Scientist: The target is urease accessory protein UreE from Ideonella, possibly just one domain of it: MLHLSKRIPQGQGLAAALLRRAPSLALDWATRQKSRFDARLSSDEHVGVFLPRGHVLRGGDVLVAEDGRLVRVVAADEAVCVVTAPASLGPAEAAHALMRGAYHLGNRHVMLSLQSGRLVMEPDAVLGEMLQGLGLVVTEAREPFEPEGGAYGEHRSGHEHGHGHGHHHHHGGGHTHHHA

The starting design is a 76-residue minibinder: GEVDFDNMSEEEIDEFFNKEFDEIKKHLGESDEEEFYRLRGEYYTVRELEDEELKRDLYKGVNRVLQEFLKKLKAQ

In silico complex, binder last:
Amino acid sequence: MLHLSKRIPQGQGLAAALLRRAPSLALDWATRQKSRFDARLSSDEHVGVFLPRGHVLRGGDVLVAEDGRLVRVVAADEAVCVVTAPASLGPAEAAHALMRGAYHLGNRHVMLSLQSGRLVMEPDAVLGEMLQGLGLVVTEAREPFEPEGGAYGEHRSGHEHGHGHGHHHHHGGGHTHHHA
Amino acid sequence: GEVDFDNMSEEEIDEFFNKEFDEIKKHLGESDEEEFYRLRGEYYTVRELEDEELKRDLYKGVNRVLQEFLKKLKAQ
Repeated sequence: MLHLSKRIPQGQGLAAALLRRAPSLALDWATRQKSRFDARLSSDEHVGVFLPRGHVLRGGDVLVAEDGRLVRVVAADEAVCVVTAPASLGPAEAAHALMRGAYHLGNRHVMLSLQSGRLVMEPDAVLGEMLQGLGLVVTEAREPFEPEGGAYGEHRSGHEHGHGHGHHHHHGGGHTHHHA
Repeated sequence: GEVDFDNMSEEEIDEFFNKEFDEIKKHLGESDEEEFYRLRGEYYTVRELEDEELKRDLYKGVNRVLQEFLKKLKAQ
């Protein structure tokens, strides 16, 4: 079984010829947060992934085996909730509604992918009801999920309902009480 | 045969690749020059990396591509 123990973020520093014909490894967000797991490549080869703890895999990352083989990480399609503003709102009102949604989700430490005109999160019925109460549209979809990284880099962050493990006393906006 | 990059010095690795580049040049046609210079550039890119264990694994990959290229040239 091939062992993948090294990661090159976004393949940075590698030329296209080294990546040519490299198989891919399609992984959902839950798996991309693990440091150790087994998986199958697009070539159907069984591999083991063994990374240092605290690393998070993103689509576009490259894994390196001890024999020099490369594997391209792809974010797999997975179940998500997509949050949009109602089509009846004008552009300014729509943007404001999405900002309010992101603010309330951020207060609950929800991992979000922030995109133009939409927010994406893991499925959650309770949060979905909260967002609908704010006047937002919540739709289920299947697509890659790449939530925003933390302000301190690409470390595994807490994603527990109502529990903010990354919550610090100087958290929340950064300049509200230390410099003012 | 198989090259044991894990037990070679950087000087030995550099000598190995320079020798292979010289061998390729003996068979190199005009239509293959751009690909050759890209492959040589990949060796230099890997050589500039700071992670020594990563470099050793990547040299194996560079050599694999280089040998496939050389085999293609000799079959022409």

Where do they meet?

Colleague: The target offers a hydrophobic strand surface at Ile8 and Val64, flanked by Lys6, the Glu66–Asp67 loop, and a stretch running from Gly13 to helical Leu18. The binder's second helix lies along that stretch, while its third covers the strands and reaches Asp67. All structures and outcomes here are computed, with no binding measurements behind them.

Scientist: What does D57W do, in the binder's third helix?

Colleague: It is predicted to stabilize the complex and becomes the baseline. Asp57 forms a salt bridge with the target's Lys6 and touches Glu66. Tryptophan lies against both, plus Val64 and Ala65, while the binder's Asp51 and Glu53 take over pairing with Lys6. The large ring probably buries more surface without leaving that charge unpartnered.

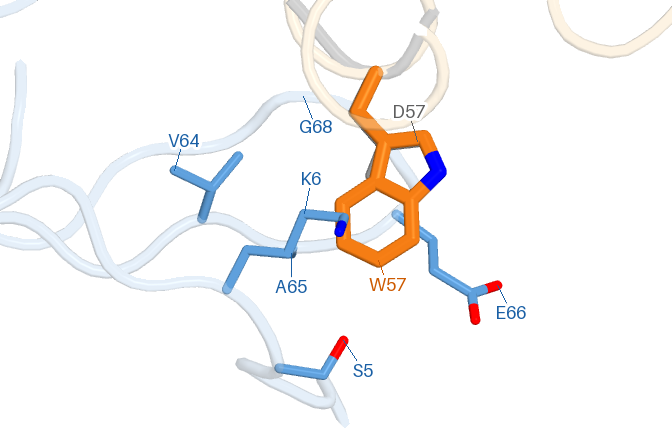
D57W near target Lys6, Val64, Ala65 and Glu66, with the old side chain gray, the new one orange and target residues blue. Only one of the repeated predictions is pictured each time, with dashes for its possible hydrogen bonds; the text goes by what most predictions agree on, which may be fewer bonds.

Scientist: And S31E+E42N+V65F?

Colleague: The modelled interaction gets stronger, so all three are carried forward. Binder position 31 has no steady contact either way. Asn42 keeps the target's Leu18 but gives up glutamate's contacts with Ala15 and Ala17. The binder's Val65 only grazes target Arg21, whereas Phe65 rests on Leu18. Binder Thr45 gains target Leu14, and binder Val62 loses its hold on Leu18. The phenylalanine is a plausible contributor, but no substitution is isolated.

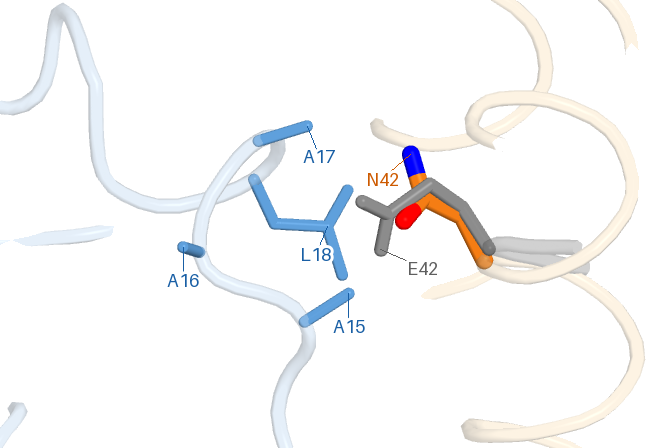
E42N beside target Ala15, Ala17 and Leu18.

Scientist: How does E53P+L54Q+V62I fare?

Colleague: It ranks far lower, with no reliable placement on the target. In the baseline, Glu53 pairs with target Lys6, Leu54 nestles among Lys6, Ile8 and Val64, and Val62 skims Leu18. Proline removes a charge and can disturb a helix, while glutamine puts a polar group on a greasy patch. Either could be responsible, and isoleucine isn't cleared.

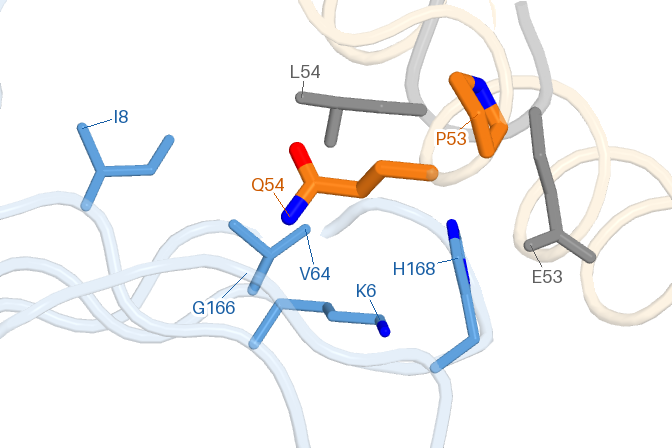
L54Q and E53P with target Lys6, Ile8 and Val64.

Scientist: What about N42Y+D51W+L58V?

Colleague: That is predicted to be severely damaging, and the binding arrangement becomes uncertain. The substitutions enlarge the residue against target Leu18, remove Asp51's salt bridge to target Lys6, and shorten the leucine resting on target Val64. Crowding, lost charge pairing and looser packing are all possible causes.

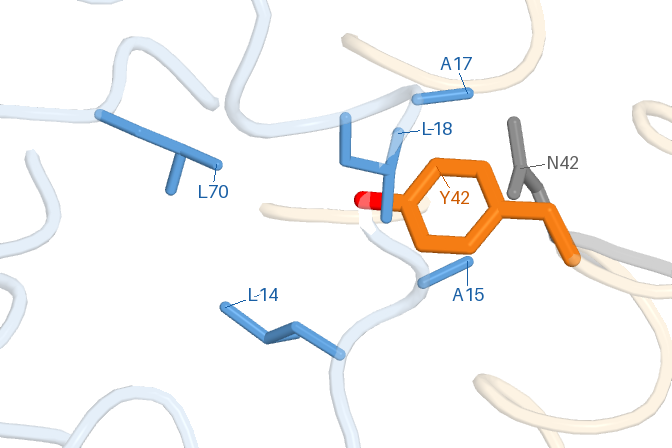
N42Y near target Leu14, Ala17 and Leu18, with the variant laid onto the earlier design's pose.

Scientist: Suppose the only substitution is L54R.

Colleague: It is predicted to destabilize the complex greatly, leaving no dependable binding mode. Leu54 covers the target's Ile8, Val64 and Lys6. Arginine would bring positive charge onto hydrophobic surface and next to a lysine. Together with the glutamine design, this suggests the position needs a nonpolar side chain.

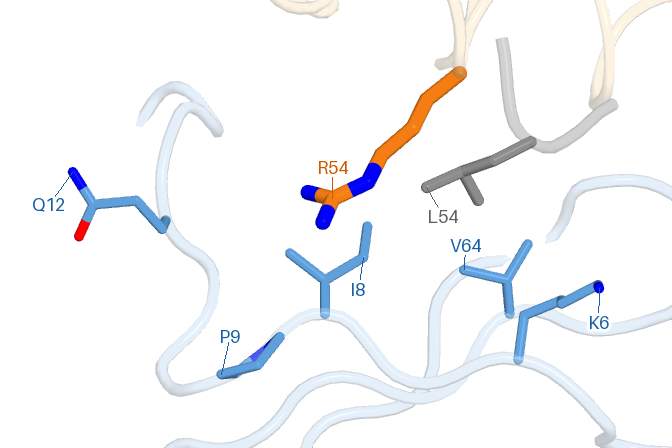
L54R near target Lys6, Ile8 and Val64.

Scientist: What happens with T45S, in the second helix?

Colleague: This design ranks higher and is the new baseline. Thr45 leans on the target's Leu14. Serine keeps that contact, adds Ala15 and hydrogen-bonds to its backbone, while binder Leu58 picks up target Leu70. Dropping the methyl group may let the hydroxyl approach the loop's main chain more easily.

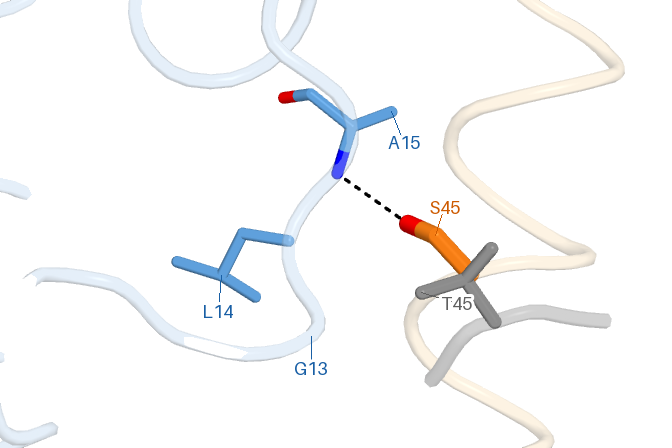
T45S alongside target Gly13, Leu14 and Ala15.

Scientist: How about E53D+R64K?

Colleague: The modelled interaction gets much weaker, although both charges are conserved. Asp53 hardly reaches the target's Lys6, losing glutamate's salt bridge. The binder's Arg64 hydrogen-bonds to the backbone of target Asp67, but lysine finds no lasting partner. Reach and hydrogen-bond geometry seem to matter beyond charge, though the two losses can't be weighed separately.

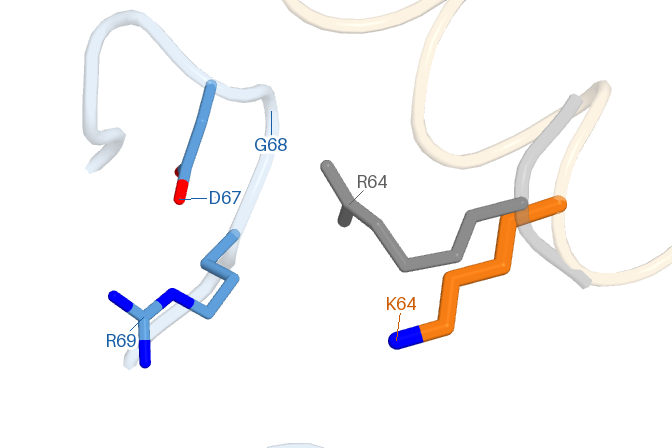
R64K near target Asp67, Gly68 and Arg69.

Scientist: And E53K+F65V?

Colleague: That pair is predicted to destabilize the complex. Lys53 replaces the salt bridge to target Lys6 with a like charge and makes no stable contact. Going back to valine at binder position 65 forfeits the ring's contacts with target Leu18 and Arg21. Both ends of the third helix lose something, so either could account for the drop.

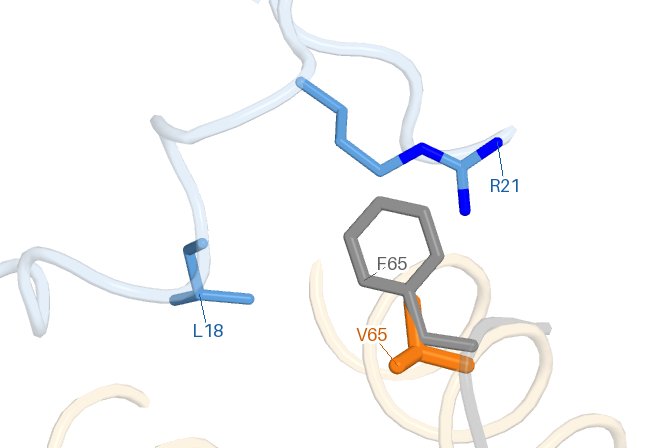
F65V with target Leu18 and Arg21.

Scientist: What does E53S do by itself?

Colleague: It is predicted to be tolerated, ranking about level, so the baseline keeps glutamate. Serine swaps the salt bridge for a hydrogen bond to the same target Lys6, and binder Leu58 loses target Leu70. A negative charge at 53 therefore looks dispensable when a polar contact remains, perhaps because binder Asp51 also pairs with that lysine.

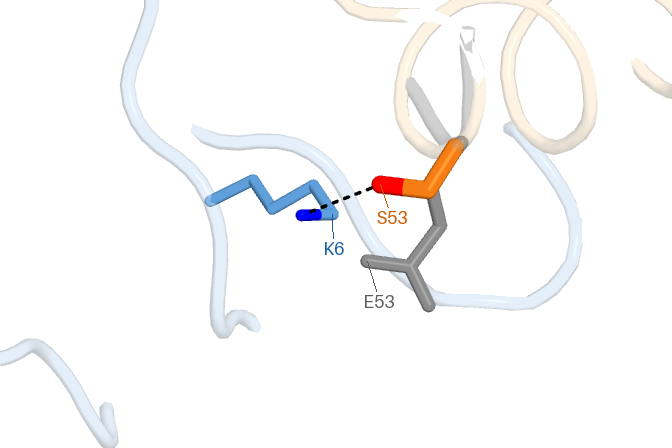
E53S next to target Lys6.

Scientist: Where does N42Y+K60H+R64N land?

Colleague: Far below the baseline in rank, with no trustworthy docking. Here Asn42 touches the target's Ala17 and Leu18 and hydrogen-bonds to the Leu18 backbone. The binder's Lys60 and Arg64 bond to the backbones of target Glu66 and Asp67, which the shorter histidine and asparagine may not reach. Tyr42 appears in both this and an earlier low-ranking design, but never alone, so its share is unknown.

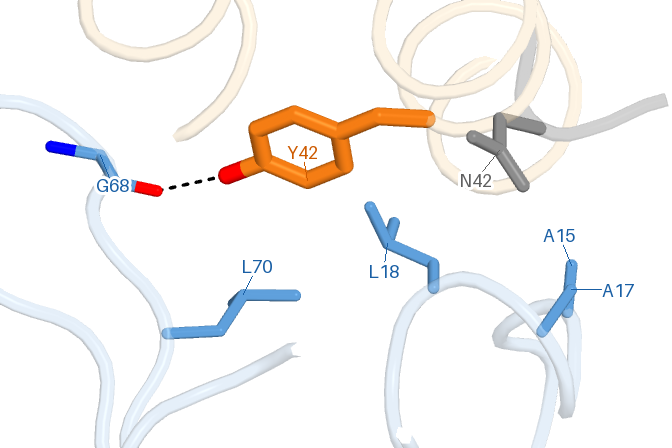
N42Y near target Ala15, Ala17 and Leu18.

Scientist: What is the result for L58F?

Colleague: The prediction is a large destabilization, and the binder has no well-defined position. Leu58 sits against the target's Val64 and Leu70. Phenylalanine is also hydrophobic, so shape is the likelier problem: a rigid ring may not fit in the middle of the interface. The design containing the smaller valine also ranks far lower, though with other substitutions present.

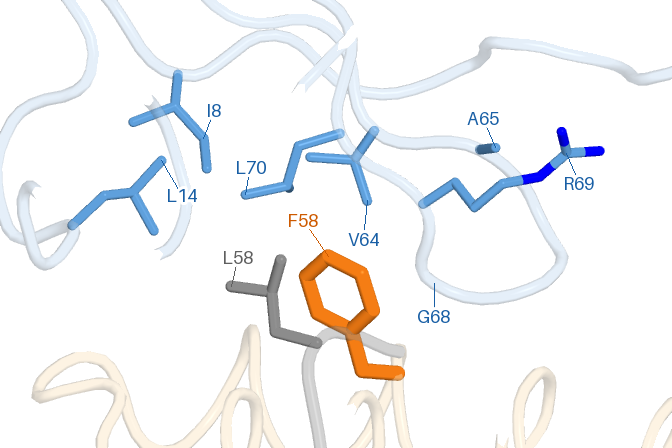
L58F among target Ile8, Leu14, Val64 and Leu70.

Scientist: And the same residue elsewhere, E53F?

Colleague: It is predicted to be highly damaging, with no convincing complex. Phenylalanine can offer target Lys6 neither glutamate's salt bridge nor serine's hydrogen bond. Since serine is tolerated, I infer that bulk or lost polarity matters more than lost charge.

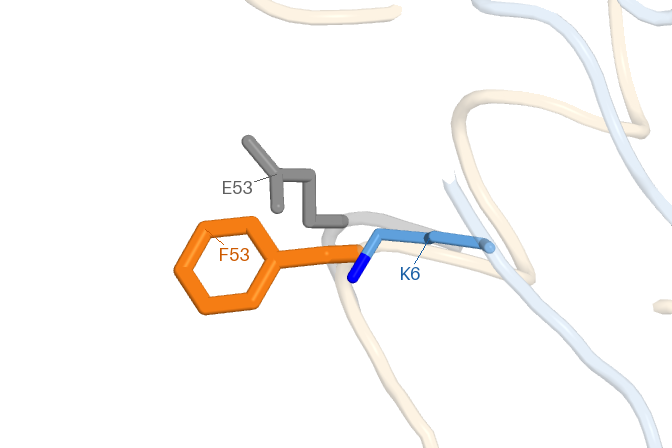
E53F by target Lys6, with the variant laid onto the earlier design's pose.

Scientist: What comes of D14E+L49F?

Colleague: The pair is predicted to be advantageous, and both join the baseline. Binder position 14, in the first helix, has no steady target contact before or after. In the loop between the second and third helices, Leu49 meets only target Gly13, whereas phenylalanine also spans Ile8 and Leu14. Binder Leu58 gains those same hydrophobic partners and leaves Leu70. The binder's Arg38 loses target Ala17, and its Ser45 loses target Leu14. Broader hydrophobic coverage is the likely explanation, although L49F isn't tested alone.

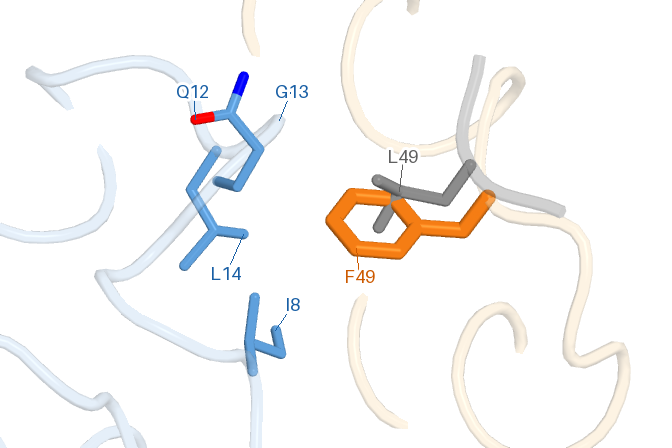
L49F with target Ile8, Gly13 and Leu14.

Scientist: How does R38K+G61K+E68S compare?

Colleague: It ranks much lower, and its orientation on the target is unresolved. Binder Arg38 lies near the like-charged target Arg20, and lysine keeps that charge. Gly61 brushes the target's Leu18, Asp67 and Gly68, where a long side chain may lack room. Serine removes binder Glu68's salt bridge to target Arg21. Crowding and the lost ion pair are both reasonable suspects.

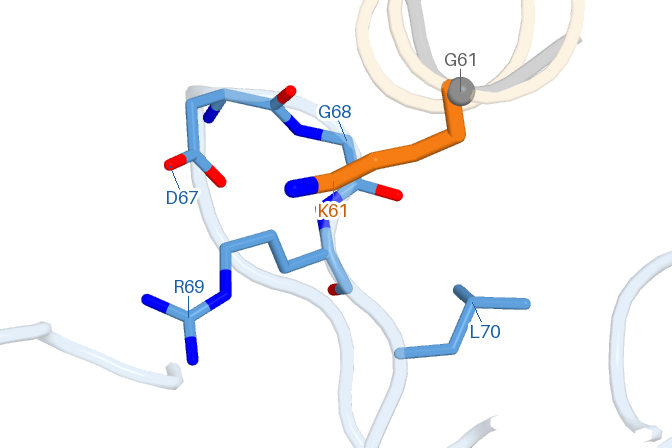
G61K near target Asp67, Gly68 and Leu70, with the variant laid onto the earlier design's pose.

Scientist: What about F65M?

Colleague: The modelled interaction is essentially unchanged, and phenylalanine stays. Methionine rests on the target's Leu18 just as the ring does. This position seems to need hydrophobic reach more than aromaticity, consistent with the shorter valine making little contact.

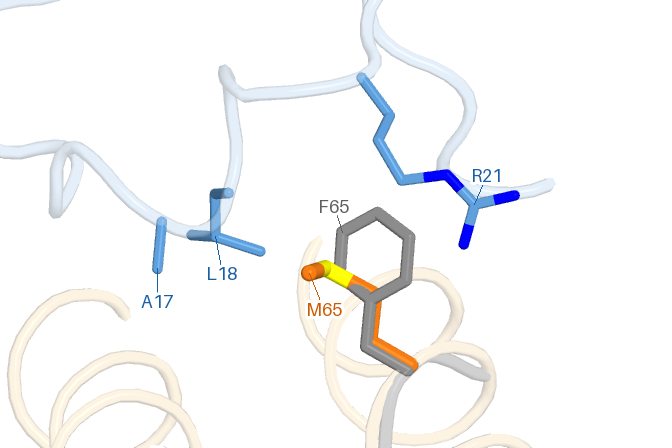
F65M near target Ala17, Leu18 and Arg21.

Scientist: And F49W?

Colleague: It is predicted to destabilize the complex substantially. Tryptophan touches the same target Ile8, Gly13 and Leu14. Binder Ser45 gains a hydrogen bond to the backbone of target Gly13, while binder Val62 loses target Leu18. The larger ring may shift the binder, but these contacts don't explain so big a drop.

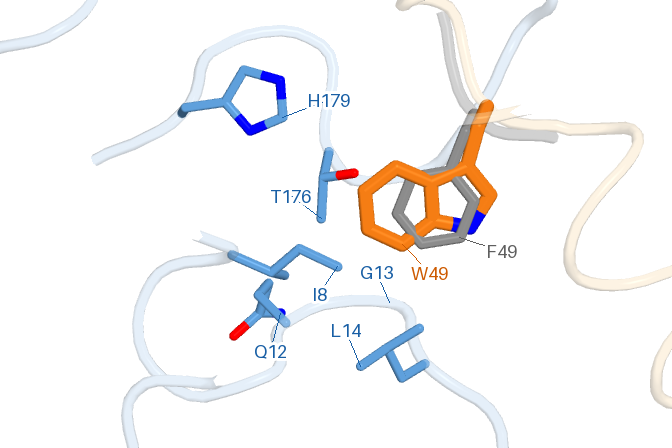
F49W near target Ile8, Gly13 and Leu14, with the old binder laid onto the new pose.

Scientist: Which design is best overall?

Colleague: The one carrying D14E+S31E+E42N+T45S+L49F+D57W+V65F. It ranks far above the start, and its interface is predicted with confidence.

Its sequence is: GEVDFDNMSEEEIEEFFNKEFDEIKKHLGEEDEEEFYRLRGNYYSVREFEDEELKRWLYKGVNRFLQEFLKKLKAQ

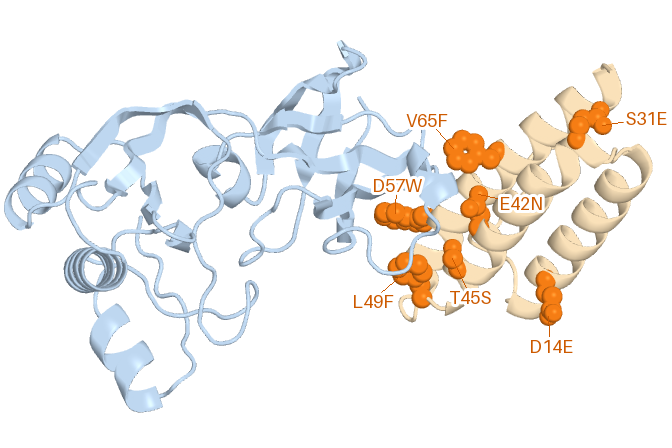
The whole final complex, with the target pale blue, the binder pale orange and side chains that differ from the start as orange spheres.

Scientist: So what does this target want from a binder?

Colleague: The predictions favor a closely fitted hydrophobic center. Binder Phe49, Leu54, Trp57 and Leu58 together cover the target's Ile8, Leu14 and Val64. Near target Leu18, they favor phenylalanine or methionine at binder position 65, supported by Val62 and Asn42.

Around that center, they favor well-placed polar groups: binder Ser45 for the backbone of target Ala15, and Asp51 plus glutamate or serine at 53 for target Lys6. The best design also keeps binder Lys60 and Arg64 bonded to the target's Glu66–Asp67 backbone, Glu68 paired with target Arg21, and glycine at 61, though these are only changed in combinations.

The clearest things to avoid in the binder are arginine at 54, phenylalanine at 53 or 58, and tryptophan at 49. Extra bulk is predicted to help only where the target appears to have room for it.